Student: The surface this binder covers on Immunity protein 26, from Capnocytophaga, takes in several strands, the loops beside them and a little helix, mixing nonpolar and charged side chains.

The target sequence is: MKKHLLEGKVIGIPLGEQLFLTGLITRQNKDILLGYFFKQTYRNLPTITEWKPSEVCLICLFSALGIKNKEWEIIGDFPMWNRQEWEVPTFKLRDPINESVYYAIAYDDNIISSKRYRITEEEAEKYYRDGIYGYKAVEAVLSNKI

The starting design, a 74-residue minibinder, is: GVRIFEKDGYIFAVAEKEGYLVILQKKALGSFPSFFMYDKDKNLLYRKDLNYDPREEDIDDVFDEEIEKYRESQ

Computed backbone of the complex, before any changes:
Amino acid sequence: MKKHLLEGKVIGIPLGEQLFLTGLITRQNKDILLGYFFKQTYRNLPTITEWKPSEVCLICLFSALGIKNKEWEIIGDFPMWNRQEWEVPTFKLRDPINESVYYAIAYDDNIISSKRYRITEEEAEKYYRDGIYGYKAVEAVLSNKI
Amino acid sequence: GVRIFEKDGYIFAVAEKEGYLVILQKKALGSFPSFFMYDKDKNLLYRKDLNYDPREEDIDDVFDEEIEKYRESQ
């Protein structure tokens, strides 16, 4: 298994005819990636030298499958990549059986293991959803944010 | 056995195994399932996000595998 091969890579996410968003891969654990996804849309993907991060609209764990099957394009290595500037955020999880119960999910810095603790619904509103998104699910979520 | 159903935009696979309630839950489109395991009082004991979508015929084995992982971690 290749370590951290994709960390610091900028990726293009196709959302339709001449409509793209971009993301930055900040962590990798095998085929599980942590992505920061940005609000700026593009009709054509920028070159890596033109690209810079815009307002973040989604942070999630997701599958590398879309990159491996070449449906998502790698734009290049972010020249200003500094791992420490891109934290692993805490995520939320709603208990599917005890639906009034919410958890915070705190991963280690390499997204290998996590700790779980109860939080209120109000606290949960501040976190992105836990779970590994398939790349089509990422596309669907991003489409609703633009 | 394993029961599979849709509810509220999610697909669930549910079973009772070895005194645990075990569940795979995924959003109907494009997500990988999360595994949940509860004791008899419905307290959540263990959770894991899968990085693959198991075939229906393999779900029972996935449940056995995850129960074993939980037990080894205790």

How are the edits assessed?

Tutor: Both the structures and the binding outcomes are computed, not measured. Each trial edits the running best and is compared with it.

Student: Take p.Leu21Ser. Binder Leu21, on strand 3, rests against target Ile97. True or false: this edit changes predicted binding very little.

Tutor: False; predicted binding deteriorates, and the start remains the running best. The variant has no reliable placement on the target, so its contacts are unknown. A small, polar serine probably cannot cover Ile97 as leucine does.

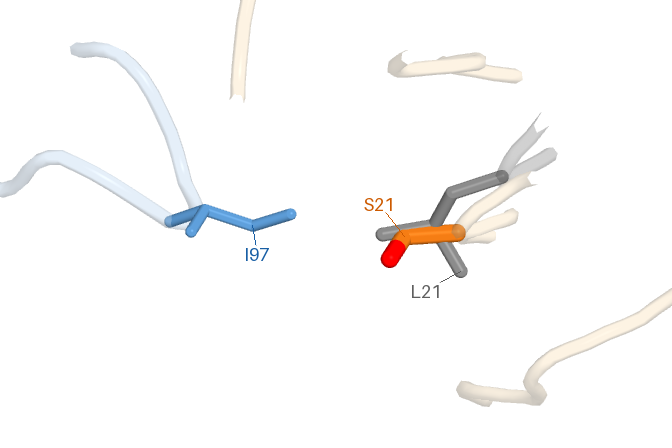
The p.Leu21Ser edit beside target Ile97, with the old side chain gray, the new one orange and target residues blue. The close-ups each come from a single predicted structure, whose polar contacts are dashed; the text counts only contacts that most of the models share.

Student: Binder Asp49, on strand 5, hydrogen-bonds to target Tyr107, touches Ile132 and lies close to Asp130. How's binding affected by p.Asp49Leu?

Tutor: Positively, in the prediction, and this becomes the running best. Leu49 lies against target Tyr107 and Ile132. Removing the repulsion from Asp130 while adding nonpolar surface likely outweighs the lost hydrogen bond.

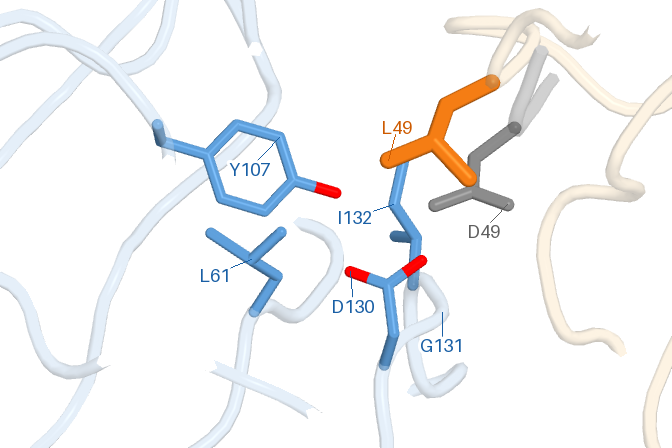
The p.Asp49Leu edit among target Leu61, Tyr107, Asp130, Gly131 and Ile132.

Student: Binder Leu44, in a loop, nestles against target Tyr103 and Arg116. Does p.Leu44Ala favour binding or disfavour it?

Tutor: It is predicted to disfavour it strongly, so leucine stays. No dependable bound arrangement emerges. Presumably alanine's methyl group is too short to reach the tyrosine ring and the hydrocarbon stem of the arginine.

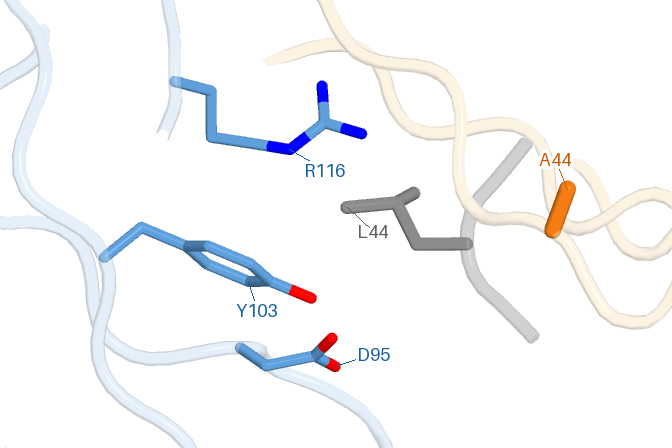
The p.Leu44Ala variant overlaid on the earlier design's pose, with target Asp95, Tyr103 and Arg116.

Student: Does p.Leu44Arg, replacing that same leucine against target Tyr103 and Arg116, disrupt the binder's association with the target?

Tutor: Yes, modelled association is badly disrupted, and the edit is dropped. Again the binder's placement is uncertain. Arginine has plenty of length, but it would bring a positive charge near target Arg116, which may repel it.

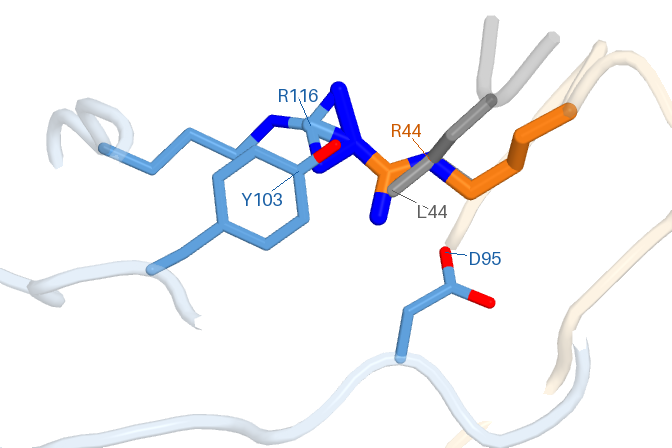
The p.Leu44Arg edit with target Asp95, Tyr103 and Arg116.

Student: Binder Arg47, on strand 5, leans on target Leu93 and forms a salt bridge with Asp130. Is the p.Arg47Leu variant worth synthesizing if my goal is tighter binding?

Tutor: No, it is expected to bind worse, so the running best stands. Leu47 touches target Leu93 and Arg116, but the salt bridge is gone, and binder Leu49 trades its contact with target Tyr107 for Gly131. I infer that position 47 benefits from offering Asp130 a polar partner.

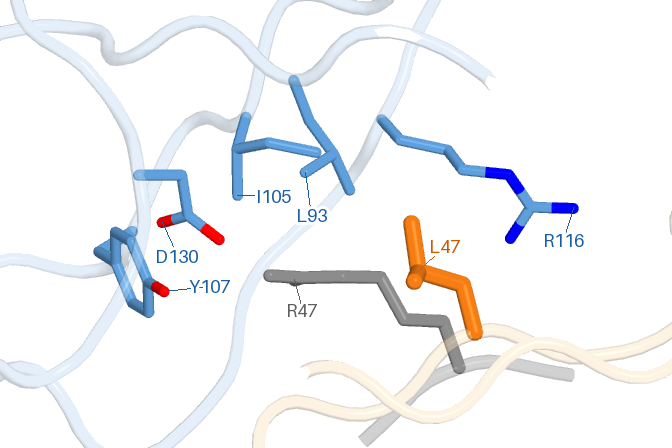
The p.Arg47Leu edit among target Leu93, Ile105, Tyr107, Arg116 and Asp130.

Student: Binder Tyr10, on strand 2, hydrogen-bonds to target Arg129. True or false: compared with the running best, p.Tyr10Phe changes binding very little.

Tutor: True, as predicted here, and the edit isn't carried forward. Lacking the hydroxyl, Phe10 only grazes Arg129. That hydrogen bond seems to be worth little, perhaps because water can satisfy the same groups.

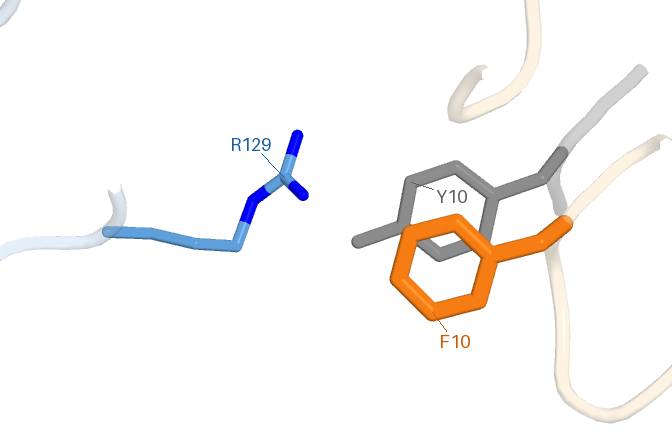
The p.Tyr10Phe edit beside target Arg129.

Student: Binder Leu29, in a loop, touches Ala137 on a target helix. Does p.Leu29Lys favour binding or disfavour it?

Tutor: Neither, it seems from the prediction, so Leu29 remains. Lys29 makes no consistent contact with the target, which suggests that leucine's contact contributes little in this design.

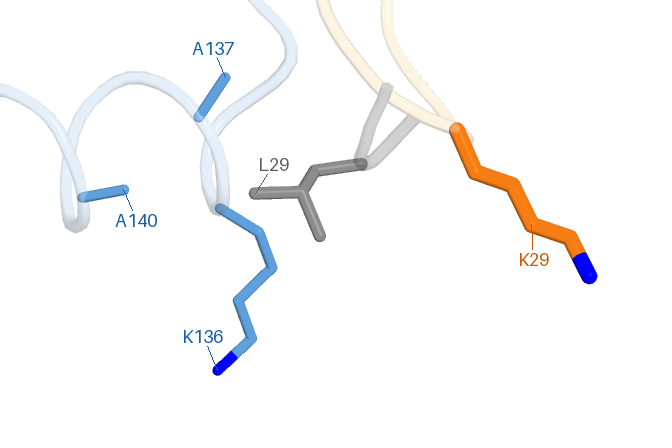
The p.Leu29Lys edit near target Lys136, Ala137 and Ala140.

Student: Binder Lys42, also in a loop, lies against target Ile97 and makes a backbone hydrogen bond to Asn98. Does p.Lys42Met disrupt association?

Tutor: Yes, predicted association is weakened, and lysine is kept. Met42 retains the bond to Asn98 but leaves Ile97. Elsewhere, binder Phe32 picks up target Ile32 and loses its backbone hydrogen bond with target Ile132. Either loss could be responsible; a more hydrophobic side chain need not pack better.

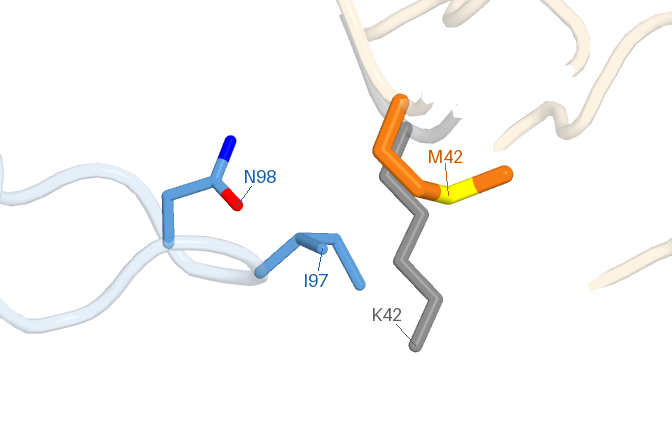
The p.Lys42Met edit beside target Ile97 and Asn98.

Student: The binder's loop residue Asn51 touches target Ile32. Is p.Asn51Asp worth synthesizing for tighter binding?

Tutor: Probably not; computed binding looks unchanged, and Asn51 stays. Asp51 still touches Ile32. The two side chains have nearly the same shape, and the added charge apparently matters little here.

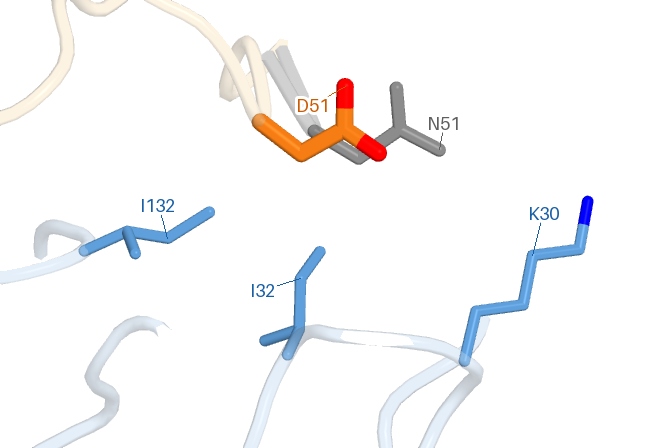
The p.Asn51Asp edit with target Lys30, Ile32 and Ile132.

Student: Binder Phe36, on strand 4, sits against target Leu93 and Pro96. True or false: p.Phe36Ile changes binding very little.

Tutor: False; predicted binding deteriorates sharply, so phenylalanine is retained. The complex is too uncertain to read contacts from. Isoleucine is also hydrophobic, but its smaller, branched shape probably cannot replace a flat ring spanning Leu93 and Pro96.

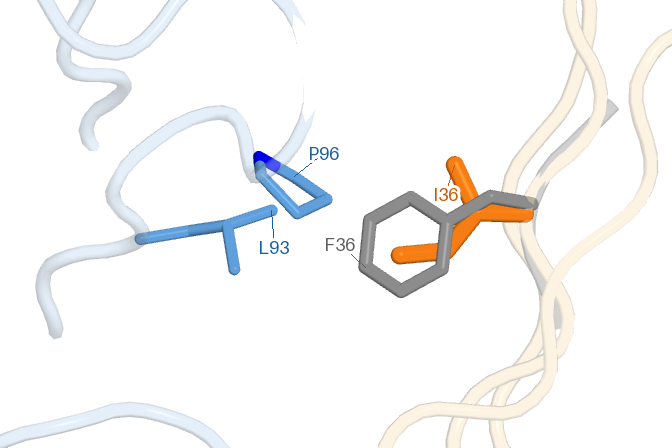
The p.Phe36Ile edit beside target Leu93 and Pro96.

Student: Returning to binder Leu44, against target Tyr103 and Arg116, how's binding affected by p.Leu44Phe?

Tutor: Very negatively, by prediction, and the running best is unchanged. Phe44 touches Arg116 but not Tyr103, and binder Asn51 parts from target Ile32. With alanine and arginine also faring badly, this spot appears to need both leucine's shape and its nonpolar character.

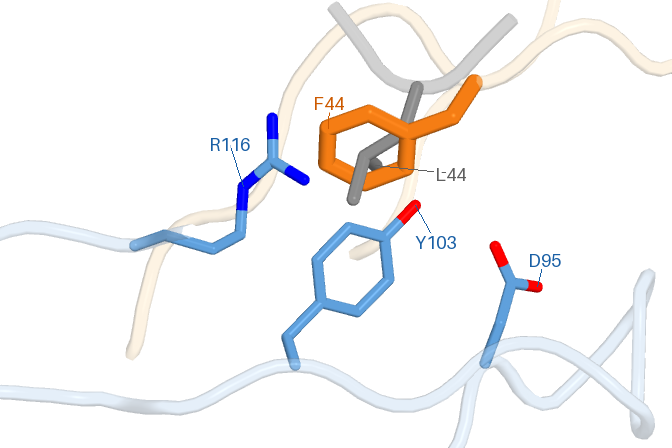
The p.Leu44Phe edit with target Asp95, Tyr103 and Arg116.

Student: Binder Arg47 still has its contact with target Leu93 and its salt bridge to Asp130. Does p.Arg47Tyr favour binding or disfavour it?

Tutor: It favours predicted binding greatly, and the running best becomes p.Arg47Tyr + p.Asp49Leu. Tyr47 fits against target Leu93, Ile105 and Asp130, and hydrogen-bonds to Asp130. Binder Leu49 meanwhile exchanges target Tyr107 for Asp130 and Gly131. Tyrosine plausibly does both jobs here: its ring covers nonpolar surface, while its hydroxyl supplies the polar partner that leucine could not.

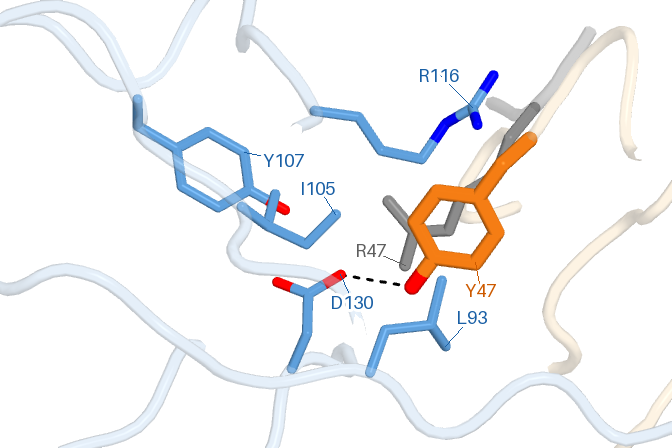
The p.Arg47Tyr edit among target Leu93, Ile105, Tyr107, Arg116 and Asp130.

Student: Binder Ser31, in a loop, just brushes target Ile132, Tyr133, Gly134 and Ala137. Does p.Ser31Gly disrupt association?

Tutor: No, modelled association is promoted, and the edit joins the running best. Gly31 itself only skims Ile132, Tyr133 and Gly134. However, binder Lys27 now meets target Tyr133 and Ala137, and binder Leu29 regains a contact with Ala137 that had lapsed. Binder Leu49 loses target Asp130 and Gly131. Glycine allows backbone angles that are awkward for other residues, which may let its neighbours settle onto the target.

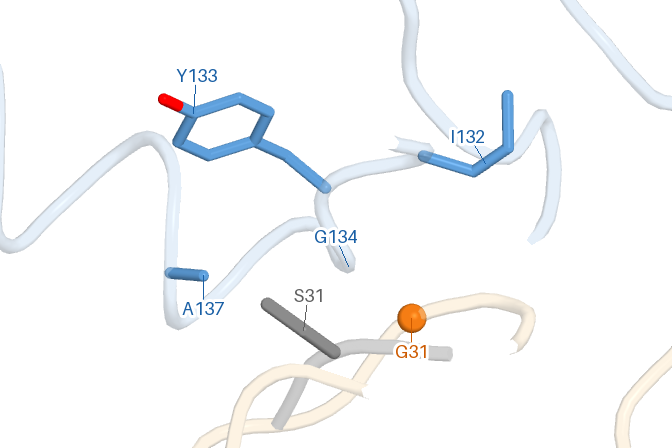
The p.Ser31Gly edit near target Ile132, Tyr133, Gly134 and Ala137.

Student: In this running best, binder Leu49 again touches target Tyr107 and Ile132. Is the p.Leu49Asp variant worth synthesizing if I want tighter binding?

Tutor: No, it is predicted to bind far worse, so Leu49 stays. Asp49 hydrogen-bonds to Tyr107 and touches Ile132, but sits near target Asp130 once more, and binder Lys27 loses target Ala137. This agrees with the earlier trial in the opposite direction, and again suggests a cost for neighbouring negative charges.

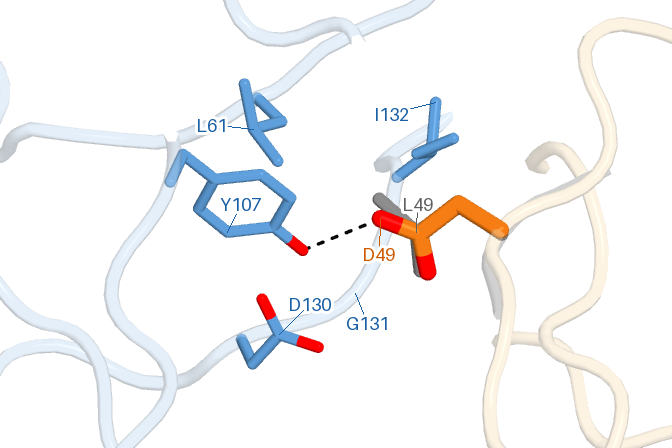
The p.Leu49Asp edit among target Leu61, Tyr107, Asp130, Gly131 and Ile132.

Student: True or false: p.Phe36Arg, replacing the binder's ring against target Leu93 and Pro96, changes binding very little.

Tutor: False; computed binding deteriorates greatly, and the edit is set aside. Arg36 still touches both residues, so the contacts alone don't explain it. Burying a charge against nonpolar surface is probably costly and, like isoleucine, arginine lacks the aromatic ring.

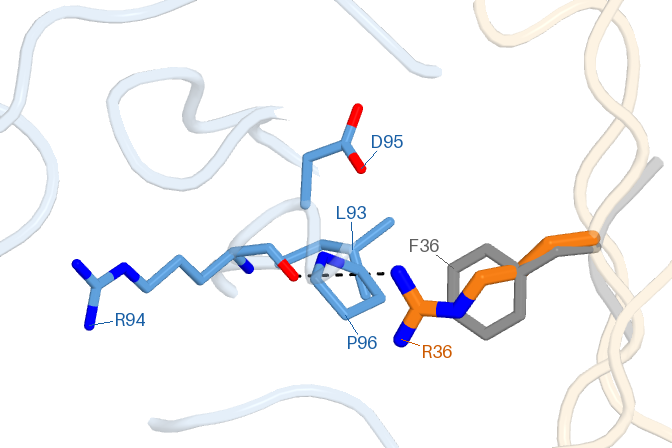
The p.Phe36Arg edit with target Leu93, Arg94, Asp95 and Pro96.

Student: Binder Leu29 rests on target Ala137. How's binding affected by p.Leu29Phe?

Tutor: Negatively, and by a large predicted margin, so leucine remains. Phe29 reaches target Ala140 as well as Ala137. But binder Phe32 loses target Asp31 and Ile32, and binder Leu49 swaps target Tyr107 for Gly131. Since flexible lysine was tolerated in an earlier design, the trouble may be a rigid, bulky ring nudging the rest of the interface out of place.

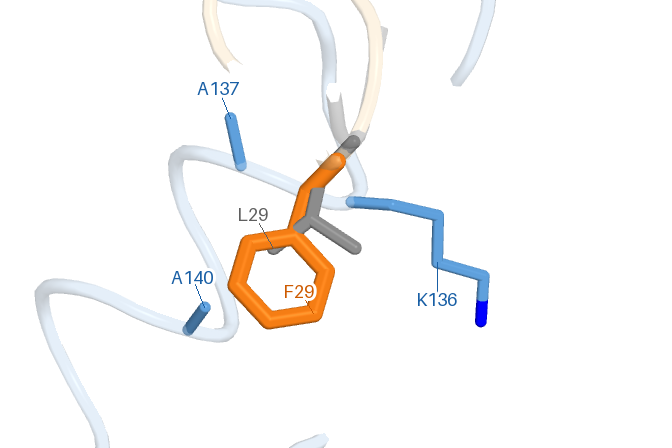
The p.Leu29Phe edit near target Lys136, Ala137 and Ala140.

Student: With binder Leu49 against target Tyr107 and Ile132, does p.Leu49Ala favour binding or disfavour it?

Tutor: It disfavours it in the prediction, and isn't adopted. Ala49 keeps Ile132 but no longer reaches Tyr107. Alanine is uncharged too, so leucine's advantage likely comes from filling space as well as from avoiding repulsion.

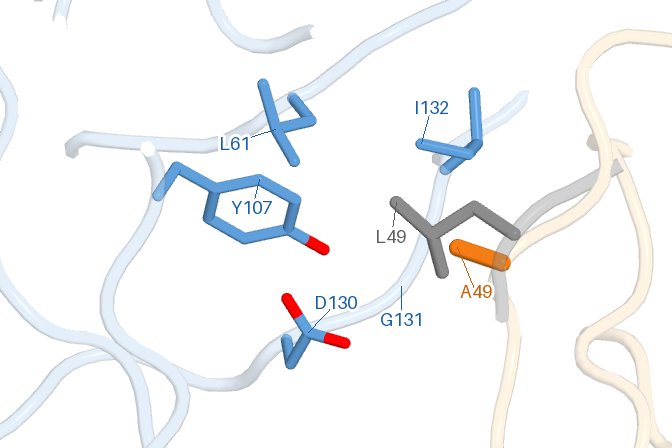
The p.Leu49Ala edit among target Leu61, Tyr107, Asp130, Gly131 and Ile132.

Student: The binder's loop residue Phe32 touches target Asp31, Ile32, Ser63 and Ile132, and shares a backbone-to-backbone hydrogen bond with Ile132. Does p.Phe32Asn disrupt association?

Tutor: No, predicted association is essentially unaffected, and the running best keeps Phe32. Asn32 retains only the packing and backbone bond with Ile132, while binder Asn51 loses target Ile32. The backbone bond may matter more than the ring, despite the ring's wide reach.

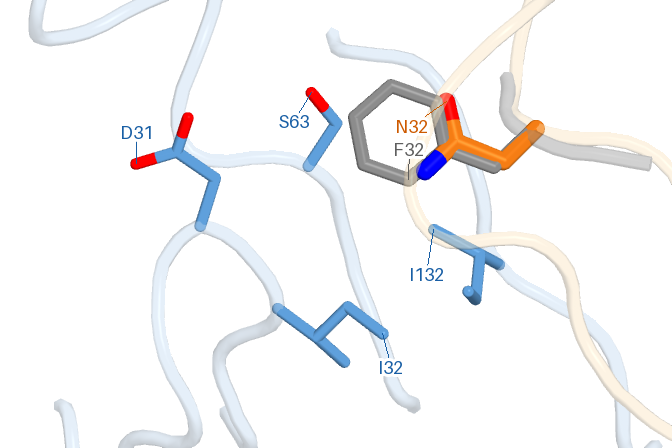
The p.Phe32Asn edit with target Asp31, Ile32, Ser63 and Ile132.

Student: Which design comes out best overall?

Tutor: The one carrying p.Ser31Gly + p.Arg47Tyr + p.Asp49Leu. It is predicted to bind far better than the start, and its interface is modelled with confidence.

Its sequence is: GVRIFEKDGYIFAVAEKEGYLVILQKKALGGFPSFFMYDKDKNLLYYKLLNYDPREEDIDDVFDEEIEKYRESQ

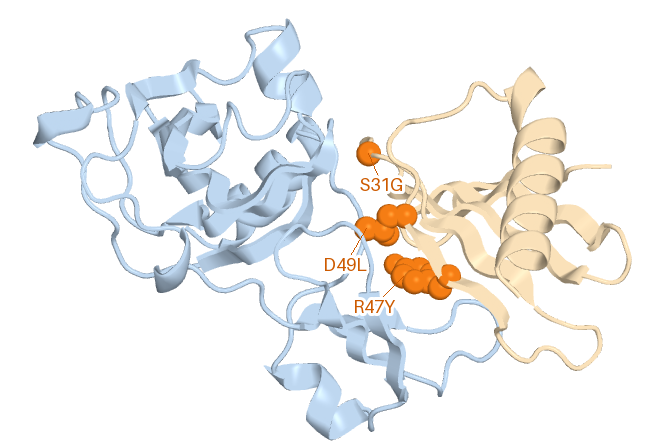
The whole final complex, with the target pale blue, the binder pale orange and the side chains that differ from the start as orange spheres.

Student: So what does this target want from a binder?

Tutor: The predictions favour closely fitted nonpolar side chains: binder Phe36 on target Leu93 and Pro96, binder Leu44 against target Tyr103 and Arg116, and binder Leu21 on target Ile97. Beside Ile97, they also prefer lysine to methionine at binder position 42. Around target Asp130, they favour tyrosine at position 47, which both packs and hydrogen-bonds, and leucine at 49, which is uncharged and reaches target Tyr107 and Ile132. Glycine is preferred at 31, within the binder loop whose backbone pairs with target Ile132 and Gly134.

They argue against aspartate or alanine at binder position 49, leucine at 47, serine at 21, a bulky ring at 29, losing the ring at 36, and shrinking, enlarging or charging Leu44. Binder positions 10, 32 and 51 look more forgiving, though each is judged on a single substitution.